The starting design is an 82-residue minibinder that meets its target, a bacterial 3-dehydroquinate dehydratase, with a long helix and a β-strand. The structures and outcomes described here all come from model predictions, and none from experiment.

Target sequence: MKKILLLNGPNLNLLGKREPGIYGEQTLRDLETRMKKIGEQNGVEITCFQSNHEGSLIDRLHQANEENYDGIIFNPGAYTHYSYAIRDAIAGISVPVIEVHISNIHARESFRHVSVTAPVTKGQIVGLGLKGYELAFEALLELAKERRSYGEN

Starting binder sequence: SEEEESFRRFRRWVDKIVERAKELVKETLEEQGEGFKFAIVLHSYFNPFATEEQKERIRRGAKPESLIFYFNSKAEIIKEEQ

The binder's first helix lays W13, I17, A21 and L24 on a largely nonpolar target surface that includes L128, L135, A139 and L143. Around them, its R9, R12, K16 and R20 pair with target glutamates, while its E27 and E31 pair with the target's K131. The binder's first strand, from V41 to F46, forms backbone hydrogen bonds with the target strand carrying Q124 and V126, and the following loop rests P48 and F49 on the target's L143.

All mutations are in the binder. Each round is compared with the working design, the best one so far.

## Round 1

True or false: with L24E+H43Q+F46W, the binder is predicted to hold the target less well than the starting design does. True, and by a wide margin. Helix residue L24 lay against the target's L128, K131 and L135, while strand residues H43 and F46 met its Q124 and P119. The variant has no reliable placement. A charge beside leucines may be costly, but the blame cannot be divided.

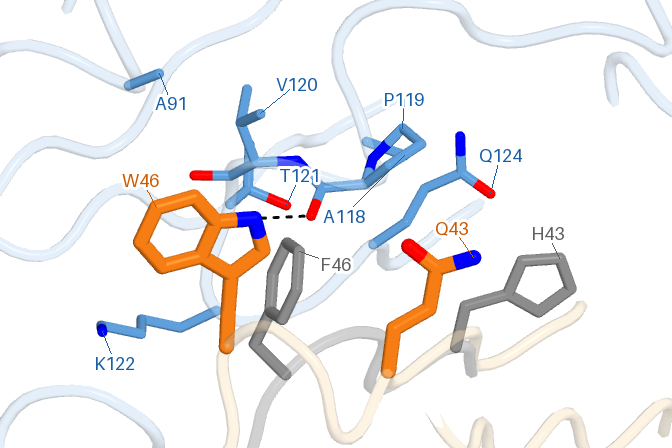
F46W and H43Q near the target's P119, K122 and Q124, with old side chains gray, new ones orange and target residues blue. Only one of the repeated predictions is pictured each time, with dashes for its possible hydrogen bonds; the text follows the consensus of the predictions, so the two can differ.

## Round 2

Is predicted binding lower or higher after I17V+L24P+F46Y? Lower, and the model cannot settle on an arrangement. Valine shortens a helix side chain that reached the target's L135 and A139, proline tends to break helices, and tyrosine adds a hydroxyl to the ring beside the target's P119. Any of these could contribute.

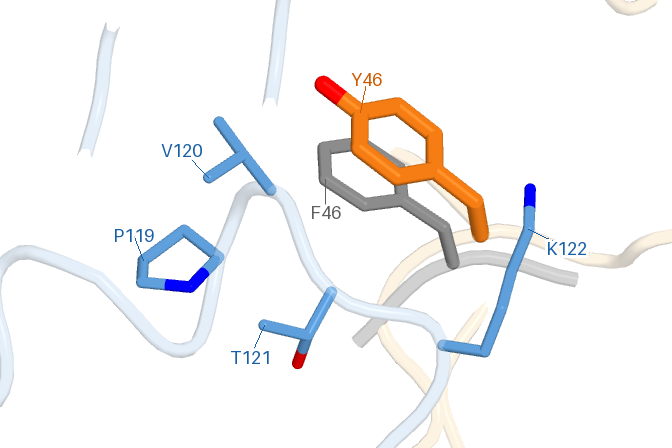
F46Y beside the target's P119, V120, T121 and K122.

## Round 3

What does R12K+E31A+F38M do to the computed strength of the complex? It weakens it. On the helix, K12 keeps the salt bridge to the target's E146 but drops the hydrogen bond to Y150, and A31 gives up the bridge to K131. Loop residue M38 packs against the target's G127, which phenylalanine only grazed. That gain apparently falls short of the combined cost.

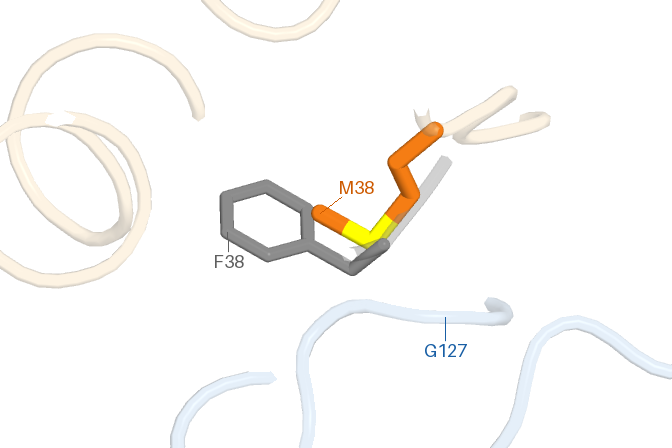
F38M next to the target's G127.

## Round 4

Is A21L expected to be deleterious to binding? No, it is highly advantageous. This helix position touched only the target's L135 as alanine, and leucine reaches L128 too, probably filling a nonpolar gap. The binder's strand also gains: V41 meets the target's N104, and H43 packs on V126 and hydrogen-bonds to its backbone. A21L joins the working design.

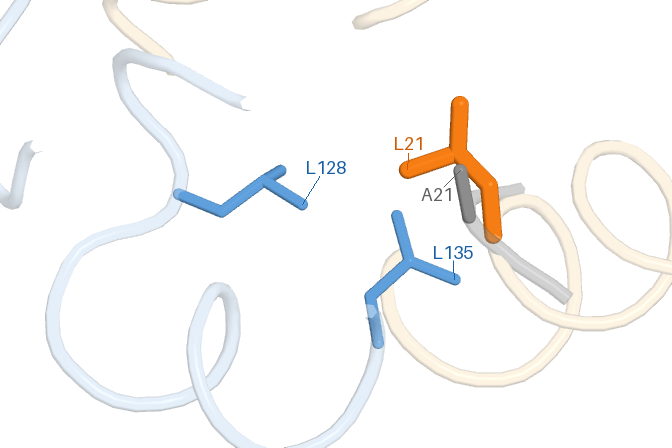
A21L with the target's L128 and L135.

## Round 5

How would you classify the predicted effect of W13Y+I40Y+F46R on affinity: enhancing, neutral or detrimental? Severely detrimental. Y13 keeps the hydrogen bond to the target's A139 backbone but no longer packs on I98, K122 or A139. Loop residue Y40 trades the target's L128 for N104, and R46 merely brushes T121 and K122, where phenylalanine now covers A118, P119 and K122. The binder's V41 and H43 also lose their recent gains, so the damage has no single clear source.

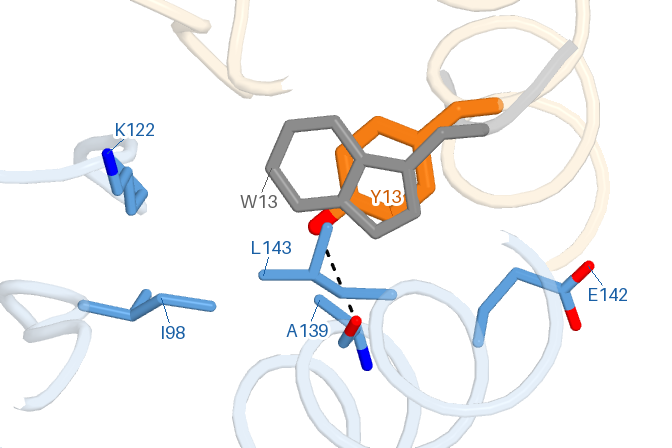
W13Y among the target's I98, K122, A139, E142 and L143.

## Round 6

True or false: F46H leaves the binder with a weaker predicted grip than the working design. True, much weaker. Histidine preserves this strand position's backbone bond with the target's K122 and adds a hydrogen bond to the P119 backbone, but the packing on A118, P119 and K122 disappears. A polar bond seems a poor substitute for a nonpolar ring here.

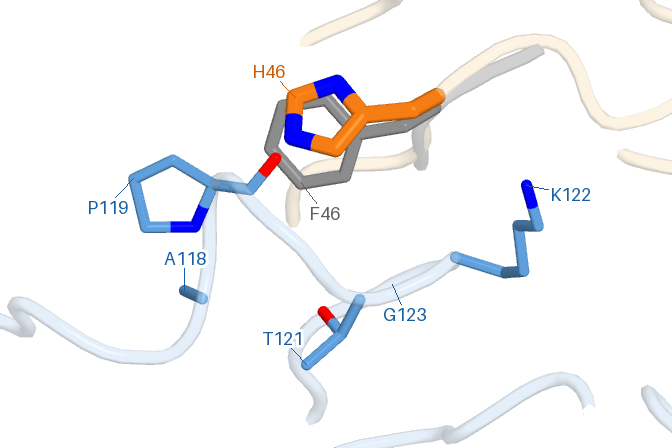
F46H near the target's A118, P119 and K122.

## Round 7

Does W13R lower or raise the modelled affinity? It lowers it sharply, leaving no dependable pose. From the helix, tryptophan spanned the target's I98, K122, A139, E142 and L143 and hydrogen-bonded to the A139 backbone. Arginine can donate hydrogen bonds too, but presumably cannot fill that space as a broad, rigid ring does.

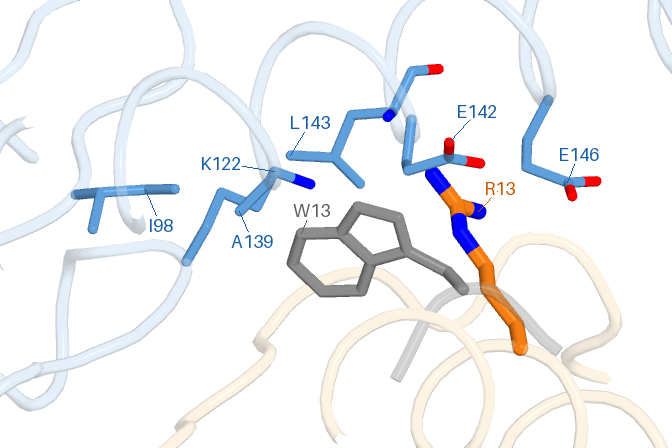
W13R facing the target's I98, A139, E142 and L143.

## Round 8

What is P64R predicted to do to the complex? Weaken it greatly, to the point that the binder's position is uncertain. Loop residue P64 only skimmed the target's P119, so lost contact explains little. Proline's rigidity may help shape the loop in this version of the binder.

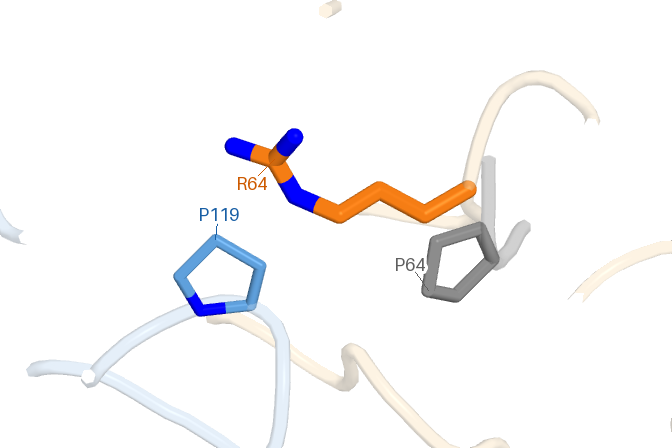
P64R near the target's P119, with the variant laid onto the earlier design's pose.

## Round 9

Is H43R deleterious to predicted binding? Yes, strongly. Strand residue H43 packed on the target's I125, V126 and L128 and hydrogen-bonded to the V126 backbone. Arginine makes only glancing contact with K122, G123 and Q124, and the binder's R20 loses its bridge to the target's E134. A long, charged side chain seems unable to use histidine's niche.

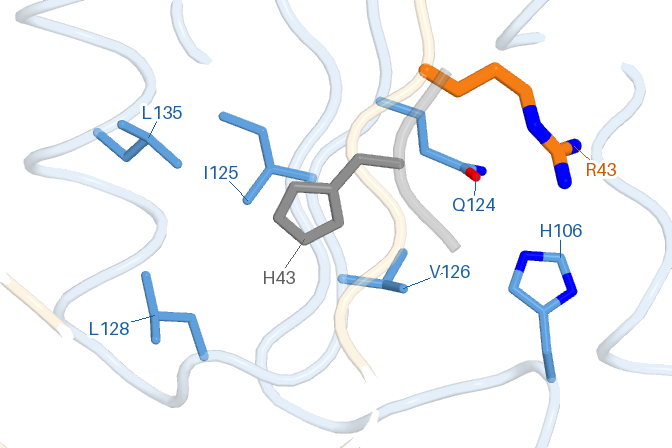
H43R beside the target's Q124, I125, V126 and L128.

## Round 10

Is F46T enhancing, neutral or detrimental for computed affinity? Detrimental, though less so than histidine was. Threonine suits a strand and keeps the backbone bond with the target's K122, but it no longer packs on A118, P119 or K122. Both substitutions suggest that the phenyl ring's coverage matters.

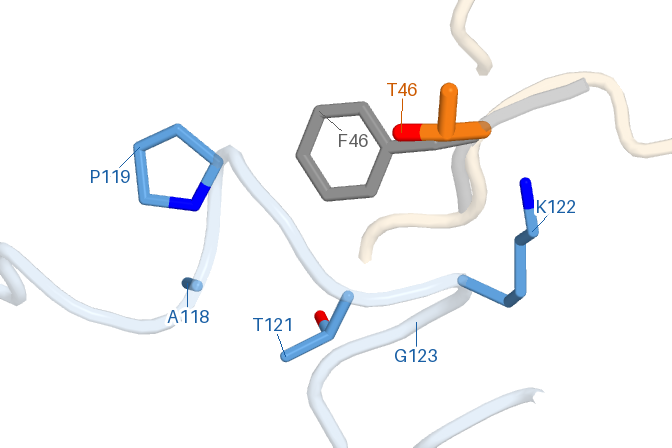
F46T near the target's A118, P119 and K122.

## Round 11

True or false: with R9K+L21F+P48L, the binder is expected to fall behind the working design. True, far behind, and no trustworthy pose emerges. R9 paired with the target's E146 and E152, L21 fitted against L128 and L135, and loop residue P48 sat on K122 and L143. Phenylalanine could be too bulky, or leucine could loosen the loop, but this round cannot separate the causes.

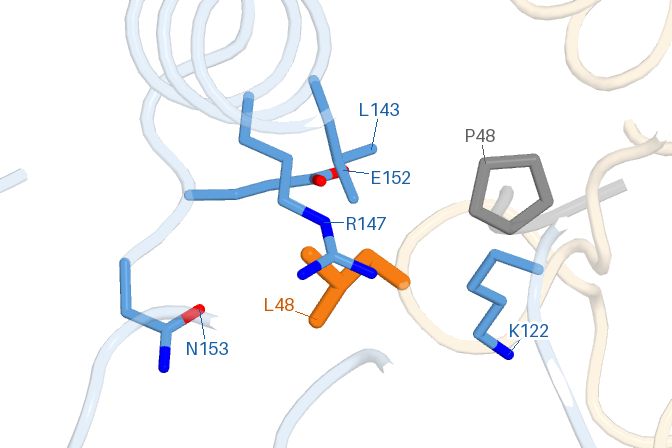
P48L near the target's K122, L143 and R147, with the variant laid onto the earlier design's pose.

## Round 12

Is binding computed to be lower or higher after P48Q? Far lower, with no convincing placement. Besides packing on the target's K122 and L143, P48 offered its backbone for a hydrogen bond to R147. Proline's compact ring probably both fits this spot and holds the loop in shape, which flexible glutamine would do poorly.

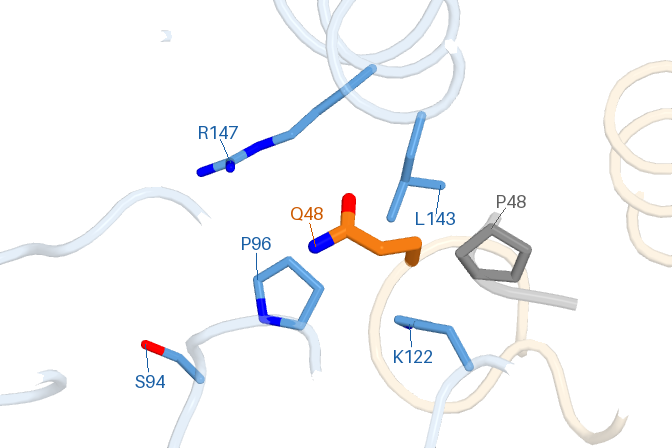
P48Q with the target's K122, L143 and R147.

## Round 13

What does L24K do to the predicted strength of the complex? It weakens it substantially. Helix residue L24 packed on the target's E134 and L135. Lysine forms salt bridges with E134 and E138 but leaves L135, while the binder's R20 loses both its bridge to E134 and its packing on L135. The lysine may be competing with R20 while uncovering a nonpolar patch.

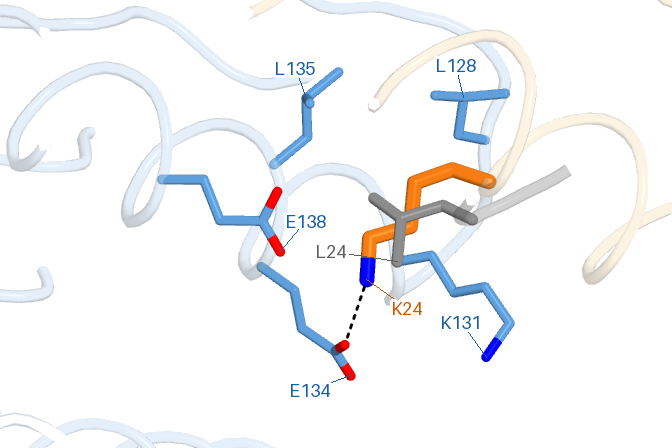
L24K among the target's K131, E134, L135 and E138.

## Round 14

Is R12E expected to harm binding? No, it is about neutral. This helix position loses its salt bridge to the target's E146 and its hydrogen bond to Y150, and now puts a negative charge near E146. Those interactions seem to count for little, perhaps because water screens them. The working design keeps R12.

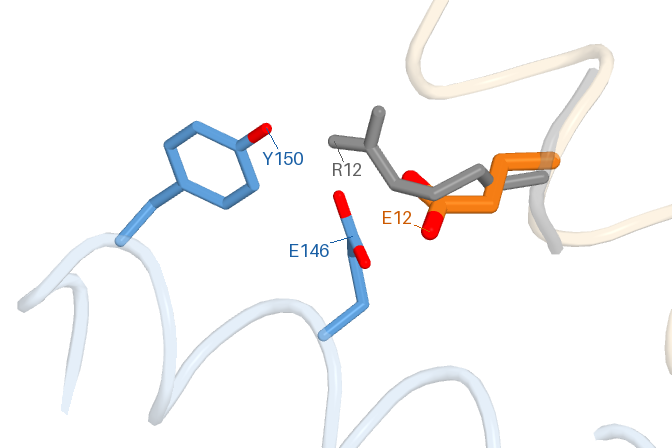
R12E near the target's E146 and Y150.

## Round 15

Would you class the modelled effect of H43I as enhancing, neutral or detrimental? Heavily detrimental. Isoleucine cannot make histidine's side-chain hydrogen bond to the target's V126 backbone, and it only grazes Q124, I125 and L135. The binder's R20 and V41 also let go of the target's E134 and N104, respectively. Together with H43R, this suggests a need for histidine's flat shape and well-placed nitrogen.

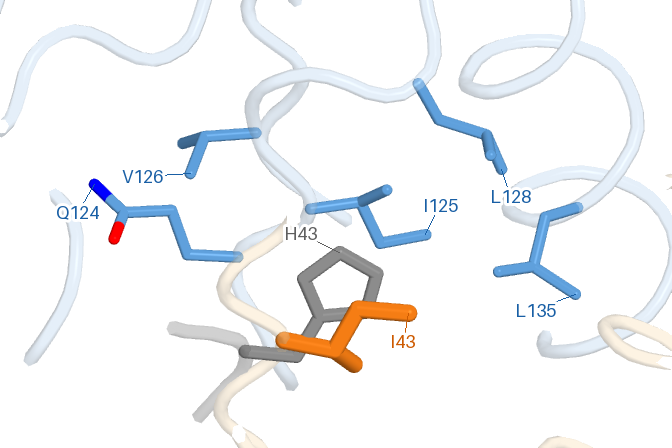
H43I alongside the target's Q124, I125, V126 and L135.

## Round 16

True or false: W13K makes the predicted binding poorer than the working design's. True, much poorer, and the pose becomes unreliable. As with arginine, a slender, charged chain replaces the ring that covered the target's I98, A139 and L143. The nearby acidic E142 apparently offers no adequate compensation.

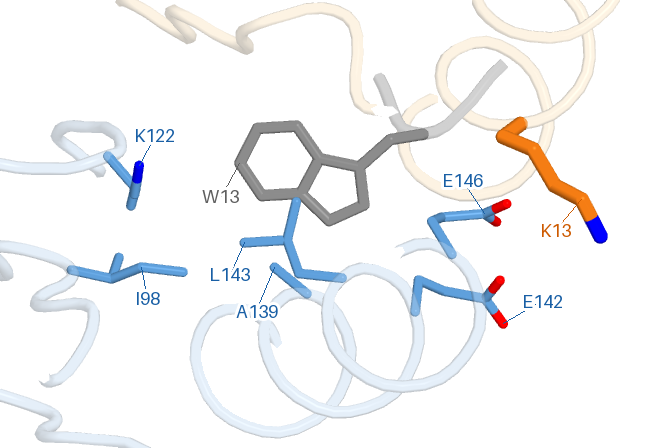
W13K facing the target's I98, A139, E142 and L143.

## Round 17

Is predicted affinity lower or higher after I40E? Higher. This loop position stops packing on the target's L128 and instead hydrogen-bonds to N104 through its own backbone, while the binder's R20 loses its bridge to the target's E134. The new bond does not use the glutamate side chain, so the benefit may come from a shifted loop. I40E is carried forward with A21L.

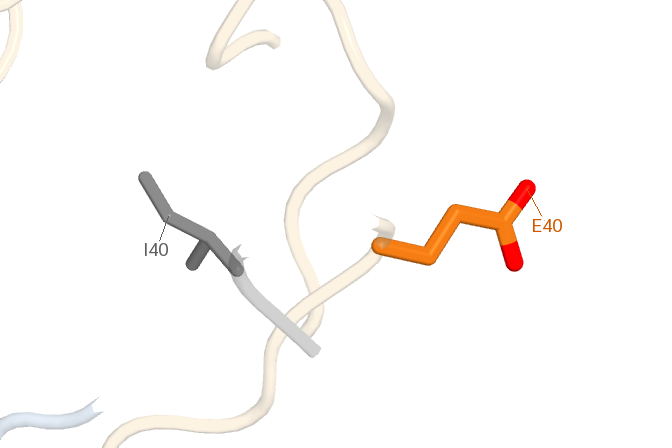
I40E, with the old binder laid onto the new pose and no target residue close enough to draw.

## Round 18

What does G35E do to the modelled complex? It weakens it greatly. Neither residue at this loop position makes lasting contact with the target, yet the binder's H43 loses its hold on the target's V126, and its Y45 leaves I125. Glycine may permit a backbone turn that positions the strand.

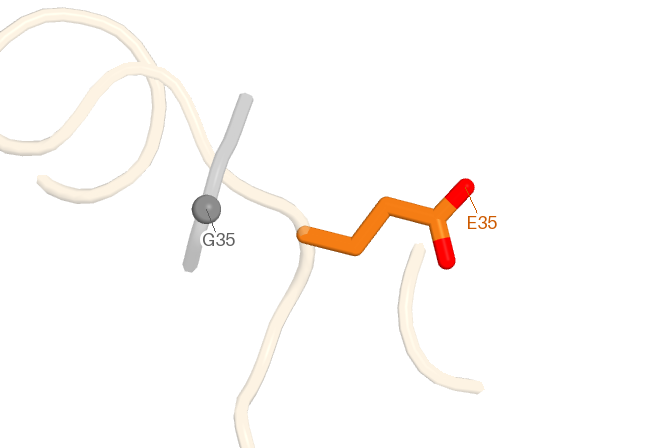
G35E, with the old binder laid onto the new pose and no target residue near enough to show.

## Round 19

Is V25I+S44T+P64R predicted to be deleterious? No, it is advantageous, and all three mutations are kept. I25, like valine, has no steady target contact, and T44 retains the backbone bond with the target's Q124. R64 hydrogen-bonds to the target's P119 and T121 backbones, despite lying near the positive K122. The binder's R20 regains its bridge to the target's E134, while its F38 and F46 lose packing on L128 and G123, respectively.

P64R alone was very harmful in round 8, before I40E was present, so its effect seems to depend on the surrounding sequence. Isoleucine might improve the binder's own packing and threonine might steady its strand, but no single mutation can be credited.

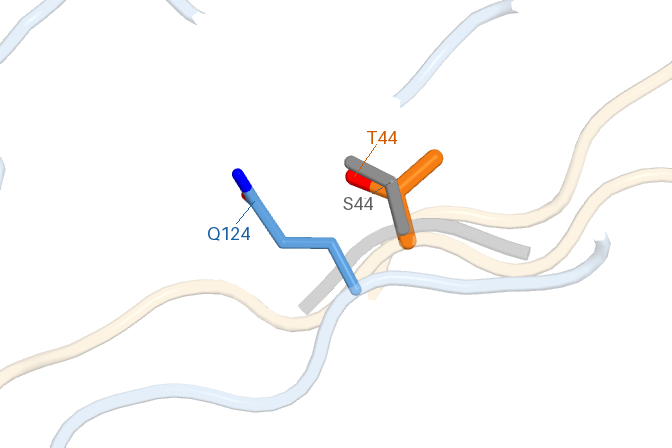
S44T opposite the target's Q124.

## What the target wants

The best design overall carries A21L+V25I+I40E+S44T+P64R. It is predicted to bind far better than the start, with a confidently modelled interface.

Final binder sequence: SEEEESFRRFRRWVDKIVERLKELIKETLEEQGEGFKFAEVLHTYFNPFATEEQKERIRRGAKRESLIFYFNSKAEIIKEEQ

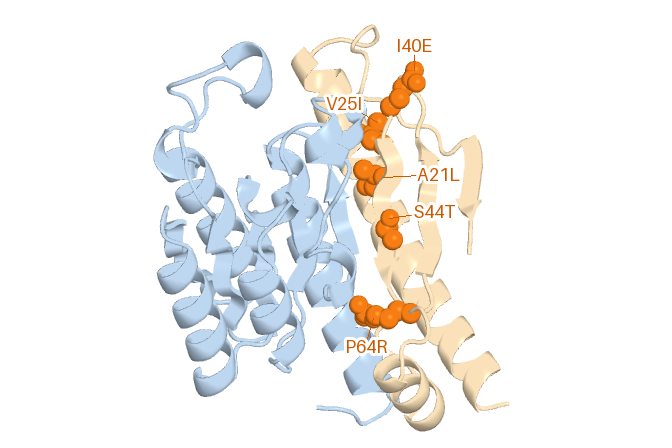
The whole final complex, with the target pale blue, the binder pale orange and the side chains that differ from the start as orange spheres.

On the binder's helix, the predictions favor tryptophan at 13 over the target's I98, A139 and L143, and leucines at 21 and 24 against its L128 and L135 patch. On the strand, they favor backbone pairing with the target's K122 and Q124, histidine at 43 bonding to V126, and phenylalanine at 46 covering A118 and P119. In the loops, they favor proline at 48 against the target's L143, glycine at 35, and glutamate over isoleucine at 40. Arginine at 64 is supported only in the company of the other retained mutations.

The predictions disfavor positive charges at binder positions 13, 24 and 43, smaller or polar replacements for F46, and swapping out P48 or G35. Salt bridges line the interface, but the one from the binder's R12 appears dispensable, and new polar bonds at 24 and 46 do not make up for the nonpolar packing they replace.